Biochemist: The target is a pyridoxamine 5'-phosphate oxidase N-terminal domain-containing protein from Actinomycetes.

Its sequence is: MTLSASAITESVADRLAREAIVWLTTVGRNDTPVPTPVWFSWSGTEFLIFSRPGTAKLTNIGKNPQVALNFNSSAKGGDVSVFTGKAHVDADGPSTDEWETYVEKYREDMAGLDYTPDKFRTDYSTLVRVNPDRLRGW

The starting minibinder is: SEEEEYGRYSWAELERMSRAASRHLKGKQLAALRRLYREGRRSPRVRRELAKFLVGFVALGFFDPNEE

In silico complex, binder last:
Amino acid sequence: MTLSASAITESVADRLAREAIVWLTTVGRNDTPVPTPVWFSWSGTEFLIFSRPGTAKLTNIGKNPQVALNFNSSAKGGDVSVFTGKAHVDADGPSTDEWETYVEKYREDMAGLDYTPDKFRTDYSTLVRVNPDRLRGW
Amino acid sequence: SEEEEYGRYSWAELERMSRAASRHLKGKQLAALRRLYREGRRSPRVRRELAKFLVGFVALGFFDPNEE
């Protein structure tokens, strides 16, 4: 199952485009939830997350693909968006348009870390896709 | 503001994060870390730059500064 286009309101779509990080929660050892902040772009249907090979989030996703993704709330618990769904590694990588969208979002941040987009892509070579099947928020 | 967000880190926290990052970074990123660390000891502005640099790698899931 996947979210309908109408479930993504204009406000949520704006956050998907603008938010620098999202919290990715994966299931670790002993069924422990493991949240970590990650960069992401939104394709219109999926989160795209680039990772170095051999990280904990990749190990966790390989064992259990169920994940949650949420933005920071406001200080008193407003502005909440929580996505759930399954993650998978896409060995084929991003389309040209998907990569250009990711680079447009993060080019300045990459430069601040002394990365060109090409060097970043080489080092963060594993693409994780999440097609969410549920969105909750307020 | 960036000053509020990145100014909150104590030097002890930045030292711990830098030590963790140095185990994982190589090449240009390691060189940048070493420069920011050295200069950040004496400059509050560079200290905030160091904090921003380190937080960027945590947000990529590159390292967890609390793991030994």

Structural biologist: All the structures, and every verdict on whether binding rises or falls, are computed rather than measured.

Biochemist: For the first round, is this binder improved by A59K?

Structural biologist: It appears not; predicted binding worsens. Ala59, in the binder's fourth helix, makes backbone-to-backbone hydrogen bonds with the target's Val38 and Trp39. With lysine, the binder has no reliable placement. The two main chains come so close here that a long, charged side chain probably lacks room. The starting design remains the current lead.

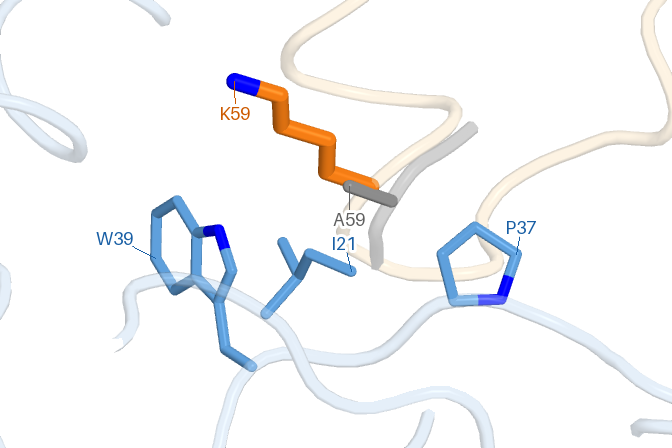
A59K is shown with the target's Ile21, Pro37 and Trp39, with the old side chain gray, the new one orange and target residues blue. The close-ups each come from a single predicted structure, whose polar contacts are dashed; the text counts only contacts that most of the models share.

Biochemist: True or false: F57V strengthens binding to the target.

Structural biologist: False; modelled binding gets weaker. Phe57, also in the binder's fourth helix, rests against the target's Leu113 and Tyr115. The valine variant's position is uncertain, but I infer that its short side chain cannot cover the hydrophobic surface that the ring does.

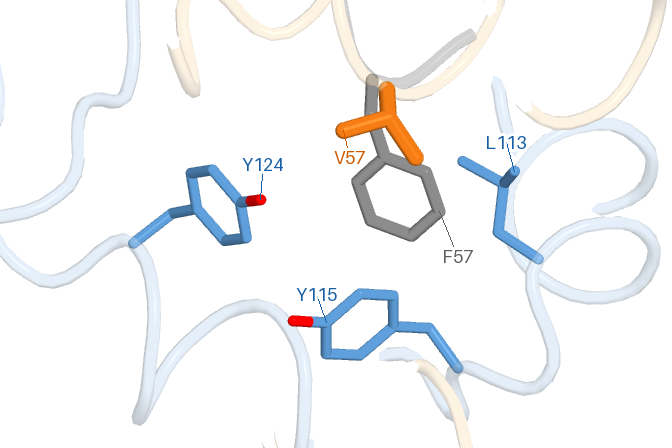
F57V is shown beside the target's Leu113, Tyr115 and Tyr124.

Biochemist: Would L60V be a gain or a loss for binding?

Structural biologist: A predicted loss. Leu60 extends from the binder's fourth helix into an aromatic cluster on the target, formed by Trp39, Phe120 and Tyr124. Valine yields no dependable complex. It is still hydrophobic, but it is shorter and branches next to the backbone, so it may fall short of those rings.

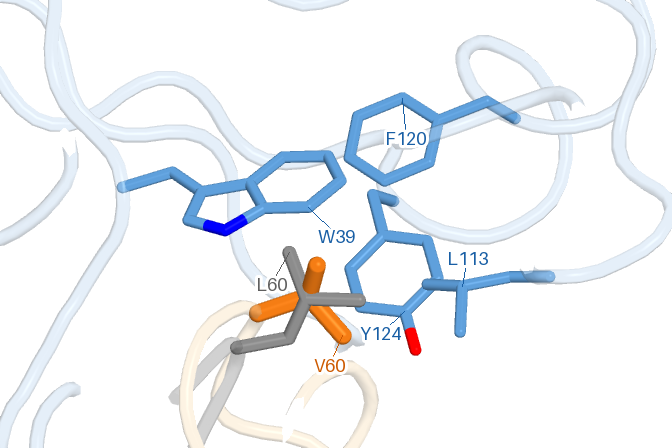
L60V is shown among the target's Trp39, Leu113, Phe120 and Tyr124.

Biochemist: Would Q29F disrupt binding to the target?

Structural biologist: Yes, it is expected to. Gln29, in the binder's third helix, hydrogen-bonds to the backbone of the target's Leu113 and Asp114 and lies against Tyr115. The variant's contacts are unclear. Phenylalanine has no side-chain group to form those bonds, which may account for the decline.

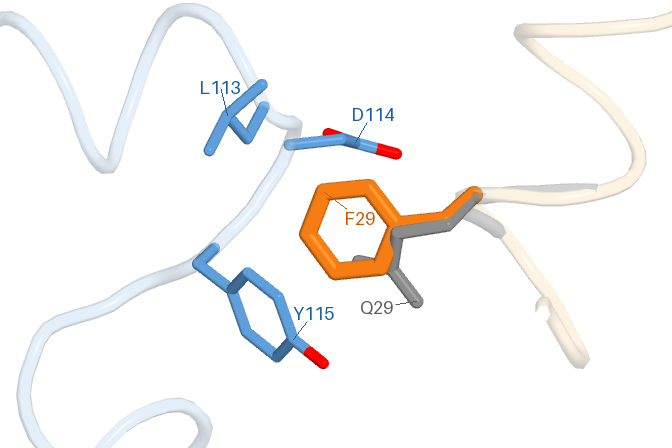
Q29F, laid onto the earlier design's pose, is shown with the target's Leu113, Asp114 and Tyr115.

Biochemist: Does G56Y reduce how well the binder holds onto the target?

Structural biologist: Yes, the predicted hold is reduced. Gly56, in the binder's fourth helix, only grazes the target's Leu113, and with tyrosine no trustworthy arrangement emerges. Sparse contact need not mean spare room: glycine may be what lets this helix sit close.

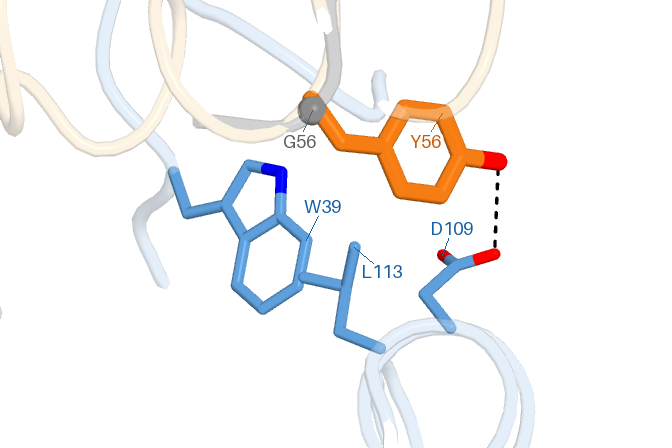
G56Y is shown near the target's Trp39, Asp109 and Leu113.

Biochemist: Is the binder improved by F57I?

Structural biologist: Apparently not; computed binding worsens. The ring that met the target's Leu113 and Tyr115 is gone, and the binder cannot be placed with confidence. Isoleucine is larger than valine yet also loses, suggesting that this spot favors a broad, flat side chain over a branched aliphatic one.

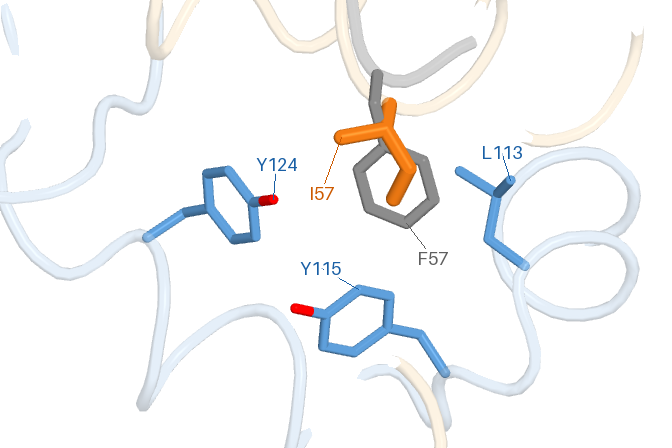
F57I is shown with the target's Leu113, Tyr115 and Tyr124.

Biochemist: True or false: Q29N strengthens binding.

Structural biologist: False; binding is predicted to weaken. Asparagine keeps glutamine's amide on a chain one carbon shorter. There is no reliable structure to inspect, but the amide may no longer reach the target's backbone at Leu113 and Asp114.

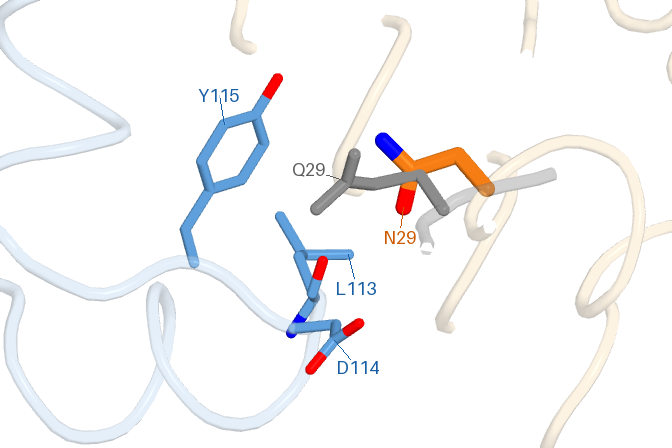
Q29N is shown beside the target's Leu113, Asp114 and Tyr115.

Biochemist: Would Q29R be a gain or a loss?

Structural biologist: A loss, by the prediction. Arginine has length and hydrogen-bond donors, and the target's Asp114 offers an opposite charge nearby, yet the complex is poorly defined. Its bulkier tip probably cannot reproduce the way glutamine meets the target's backbone.

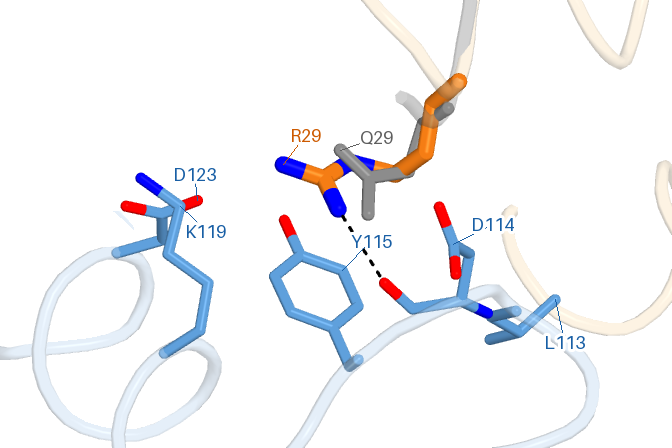
Q29R is shown with the target's Leu113, Asp114, Tyr115, Lys119 and Asp123.

Biochemist: Would Q29I disrupt binding?

Structural biologist: Yes, modelled binding suffers. Isoleucine's side chain cannot replace glutamine's hydrogen bonds to the target, and where this variant sits is uncertain. Hydrophobic bulk near the target's Tyr115 seems a poor exchange for a well-placed amide.

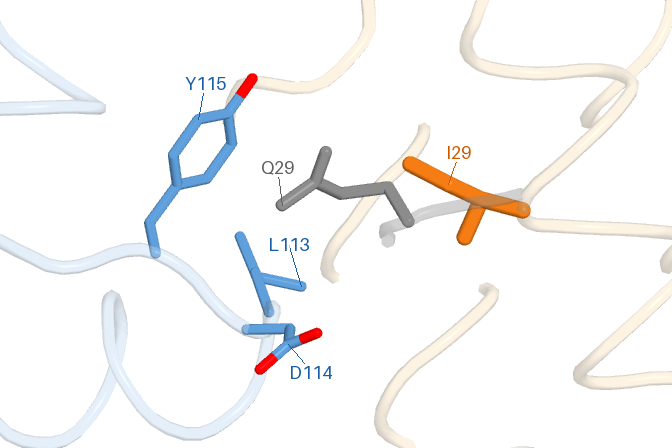
Q29I, overlaid on the earlier design's pose, is shown with the target's Leu113, Asp114 and Tyr115.

Biochemist: Does L60Y loosen the binder's hold?

Structural biologist: Yes, the hold is expected to weaken. Leucine nestles against the target's Trp39, Phe120 and Tyr124, whereas tyrosine gives no convincing fit. An aromatic site does not necessarily welcome another ring; this one may be too large and rigid, and it brings a hydroxyl to accommodate.

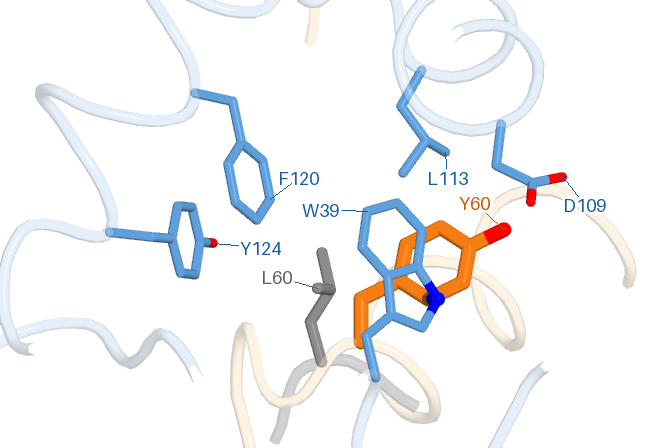
L60Y is shown among the target's Trp39, Asp109, Leu113, Phe120 and Tyr124.

Biochemist: Is the binder improved by L60F?

Structural biologist: It appears not; predicted binding declines. Leucine's contacts with the aromatic cluster again give way to an uncertain complex. Since phenylalanine has no hydroxyl, that group alone is unlikely to explain the tyrosine result. Size or shape seems more plausible.

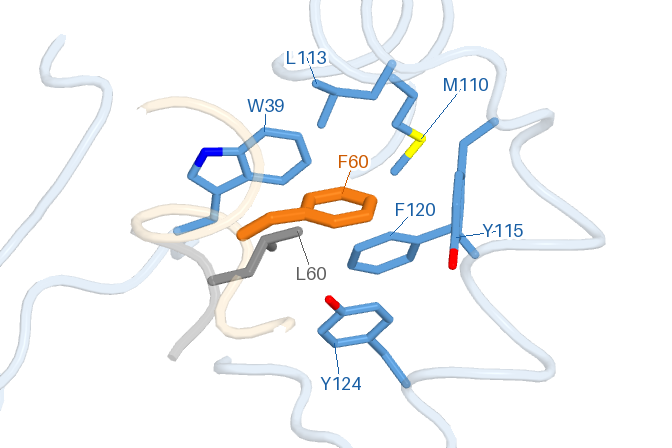
L60F is shown with the target's Trp39, Met110, Leu113, Tyr115, Phe120 and Tyr124.

Biochemist: True or false: L60H strengthens binding.

Structural biologist: False; computed binding gets weaker. Histidine offers a polar ring where leucine met the target's aromatic side chains, and its own contacts cannot be assigned. It probably matches neither leucine's shape nor its nonpolar character. The current lead is still the starting design.

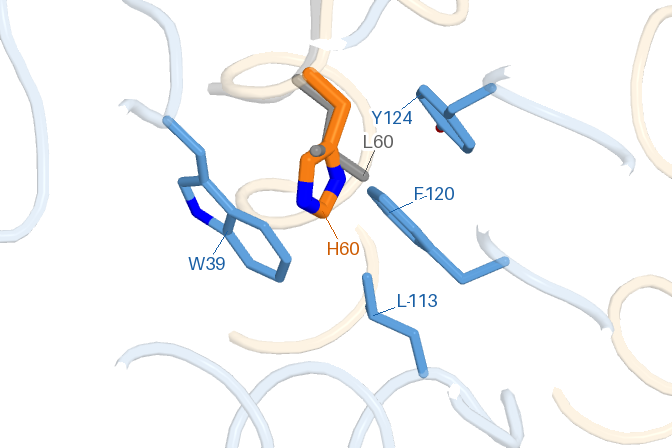
L60H is shown beside the target's Trp39, Leu113, Phe120 and Tyr124.

Biochemist: Would F53Y be a gain or a loss?

Structural biologist: A predicted gain. Phe53, in the binder's fourth helix, leans on the target's Leu113. Tyrosine keeps that contact and also touches and hydrogen-bonds to the target's Asp114, so the benefit plausibly comes from adding a hydroxyl while preserving the ring.

Other contacts shift too. The binder's Phe62 gains a backbone hydrogen bond to the target's Arg52. Meanwhile, the binder's Gln29 loses its bond to the target's Asp114 backbone, Phe57 its contact with Tyr115, and Ala59 its backbone bond with Trp39. F53Y is carried forward in the current lead.

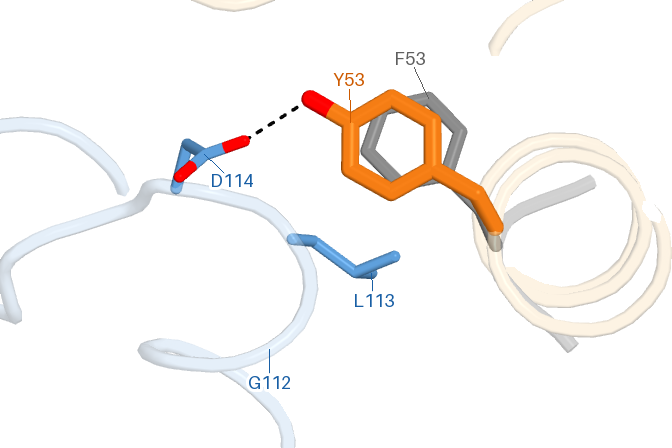
F53Y is shown with the target's Gly112, Leu113 and Asp114.

Biochemist: With Tyr53 in the binder, would L60F disrupt binding?

Structural biologist: Yes, predicted binding is far worse. Phenylalanine keeps leucine's partners on the target, Trp39, Phe120 and Tyr124, and adds Leu113 and Tyr115, but the binder's Tyr53 no longer rests against the target's Asp114. The contacts alone do not explain so large a drop. The ring may crowd the site, and touching more residues need not mean fitting better. The binder keeps Leu60.

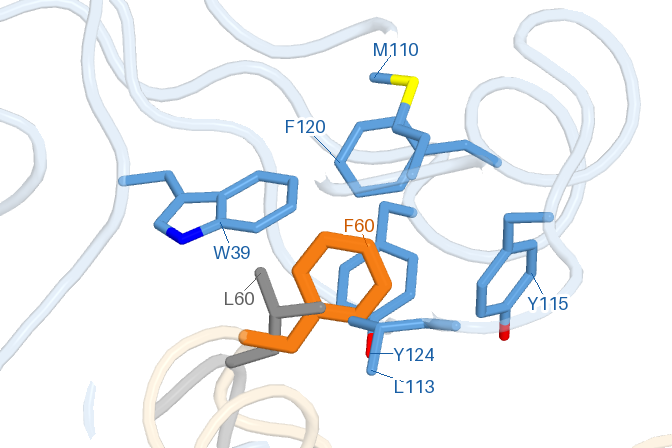
L60F is shown among the target's Trp39, Met110, Leu113, Tyr115, Phe120 and Tyr124.

Biochemist: Does Q29V reduce the binder's hold?

Structural biologist: Yes, the modelled hold is greatly reduced. In the current lead, Gln29 still bonds to the backbone of the target's Leu113 and touches Tyr115. Valine leaves the binder without a credible placement. As with the other replacements here, I suspect the cost lies in losing an amide at just that distance from the helix.

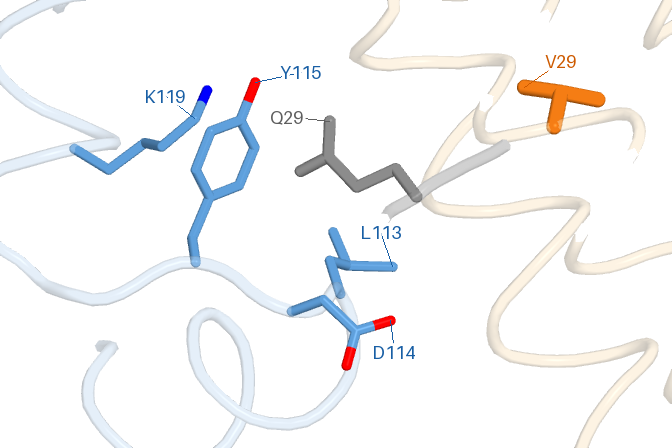
Q29V, laid onto the earlier design's pose, is shown with the target's Leu113, Asp114, Tyr115 and Lys119.

Biochemist: Is the binder improved by A32R?

Structural biologist: It appears so; predicted binding improves. Ala32, in the binder's third helix, only brushes the target's Asp114. Arginine forms a salt bridge with that residue and a hydrogen bond to the backbone of the target's Gly112. Its reach and positive charge seem to suit this acidic spot, even though the binder's Tyr53 loses its packing against that aspartate. The current lead now carries A32R/F53Y.

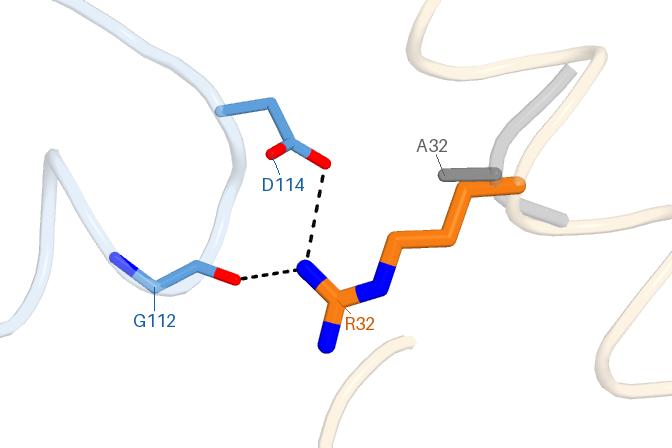
A32R is shown beside the target's Gly112 and Asp114.

Biochemist: True or false: F62W strengthens binding.

Structural biologist: False; binding is expected to weaken. Phe62, in a binder loop, lies against the target's Arg52 and Tyr124 and makes a backbone hydrogen bond to Arg52. Tryptophan still touches Arg52 but loses that bond and the Tyr124 contact. Its larger ring system may be awkward to accommodate, and the mutation is not kept.

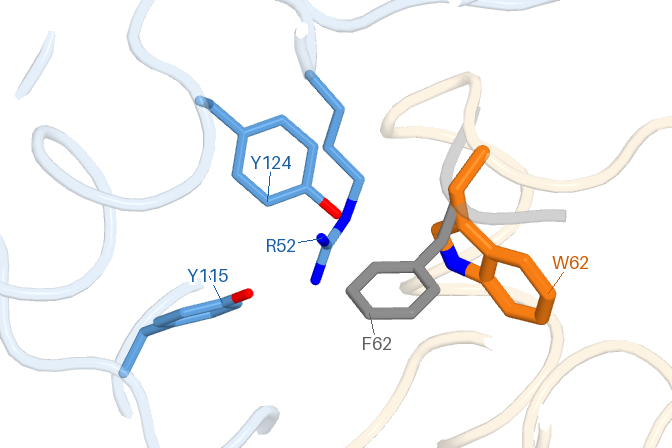
F62W is shown with the target's Arg52, Tyr115 and Tyr124.

Biochemist: Would F62L be a gain or a loss?

Structural biologist: A large predicted gain. Leucine stays against the target's Arg52 and gives up the same interactions as tryptophan, so those losses alone cannot explain the previous round. This time, though, the binder's Leu60 gains a backbone hydrogen bond to the target's Tyr124. A smaller side chain may let the neighboring backbone settle more favorably, although that is an inference. The mutation joins the current lead.

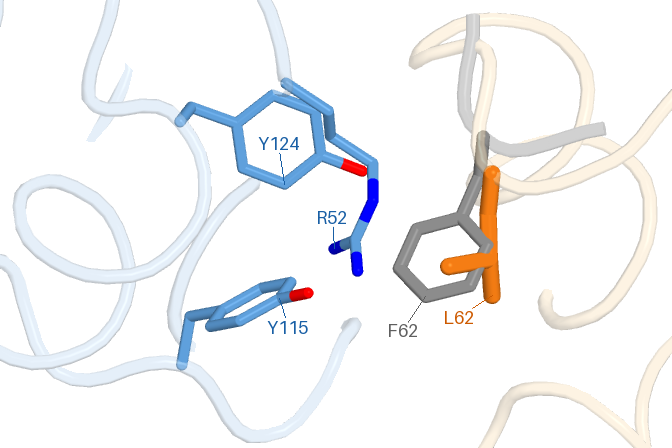
F62L is shown with the target's Arg52, Tyr115 and Tyr124.

Biochemist: Which design comes out best overall?

Structural biologist: The one carrying A32R/F53Y/F62L. Its predicted binding is far better than the starting design's, and its interface is modelled with confidence.

Its sequence is: SEEEEYGRYSWAELERMSRAASRHLKGKQLARLRRLYREGRRSPRVRRELAKYLVGFVALGLFDPNEE

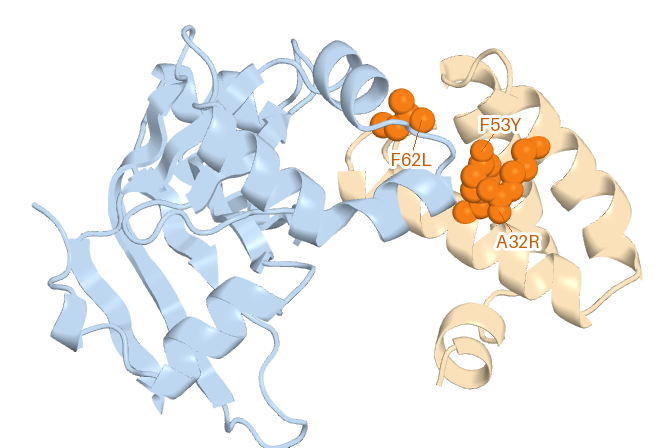
The whole final complex is shown with the target pale blue, the binder pale orange and the side chains that differ from the start as orange spheres.

Biochemist: So what does this target want from a binder?

Structural biologist: The predictions favor a binder that engages two neighboring areas. Along the target's stretch from Gly112 to Tyr115, they favor well-placed polar groups beside aromatic rings. The binder's Gln29 bonds to the target's Leu113 backbone, Arg32 pairs with Asp114 and bonds to the Gly112 backbone, Tyr53 covers Leu113 while bonding to Asp114, and Phe57 lies against Leu113 and, in the final model, Tyr115.

Around the target's aromatic cluster and Arg52, they favor medium-sized aliphatic side chains: the binder's Leu60 against the target's Trp39, Phe120 and Tyr124, and Leu62 against Arg52.

On the binder, they argue against replacing Gln29, even with its close relative asparagine, and against valine or isoleucine at 57, valine or rings at 60, and aromatic bulk at 62. Small residues also look preferable at 56 and 59, where the binder seems to approach closely, though that rests on a single mutation at each position.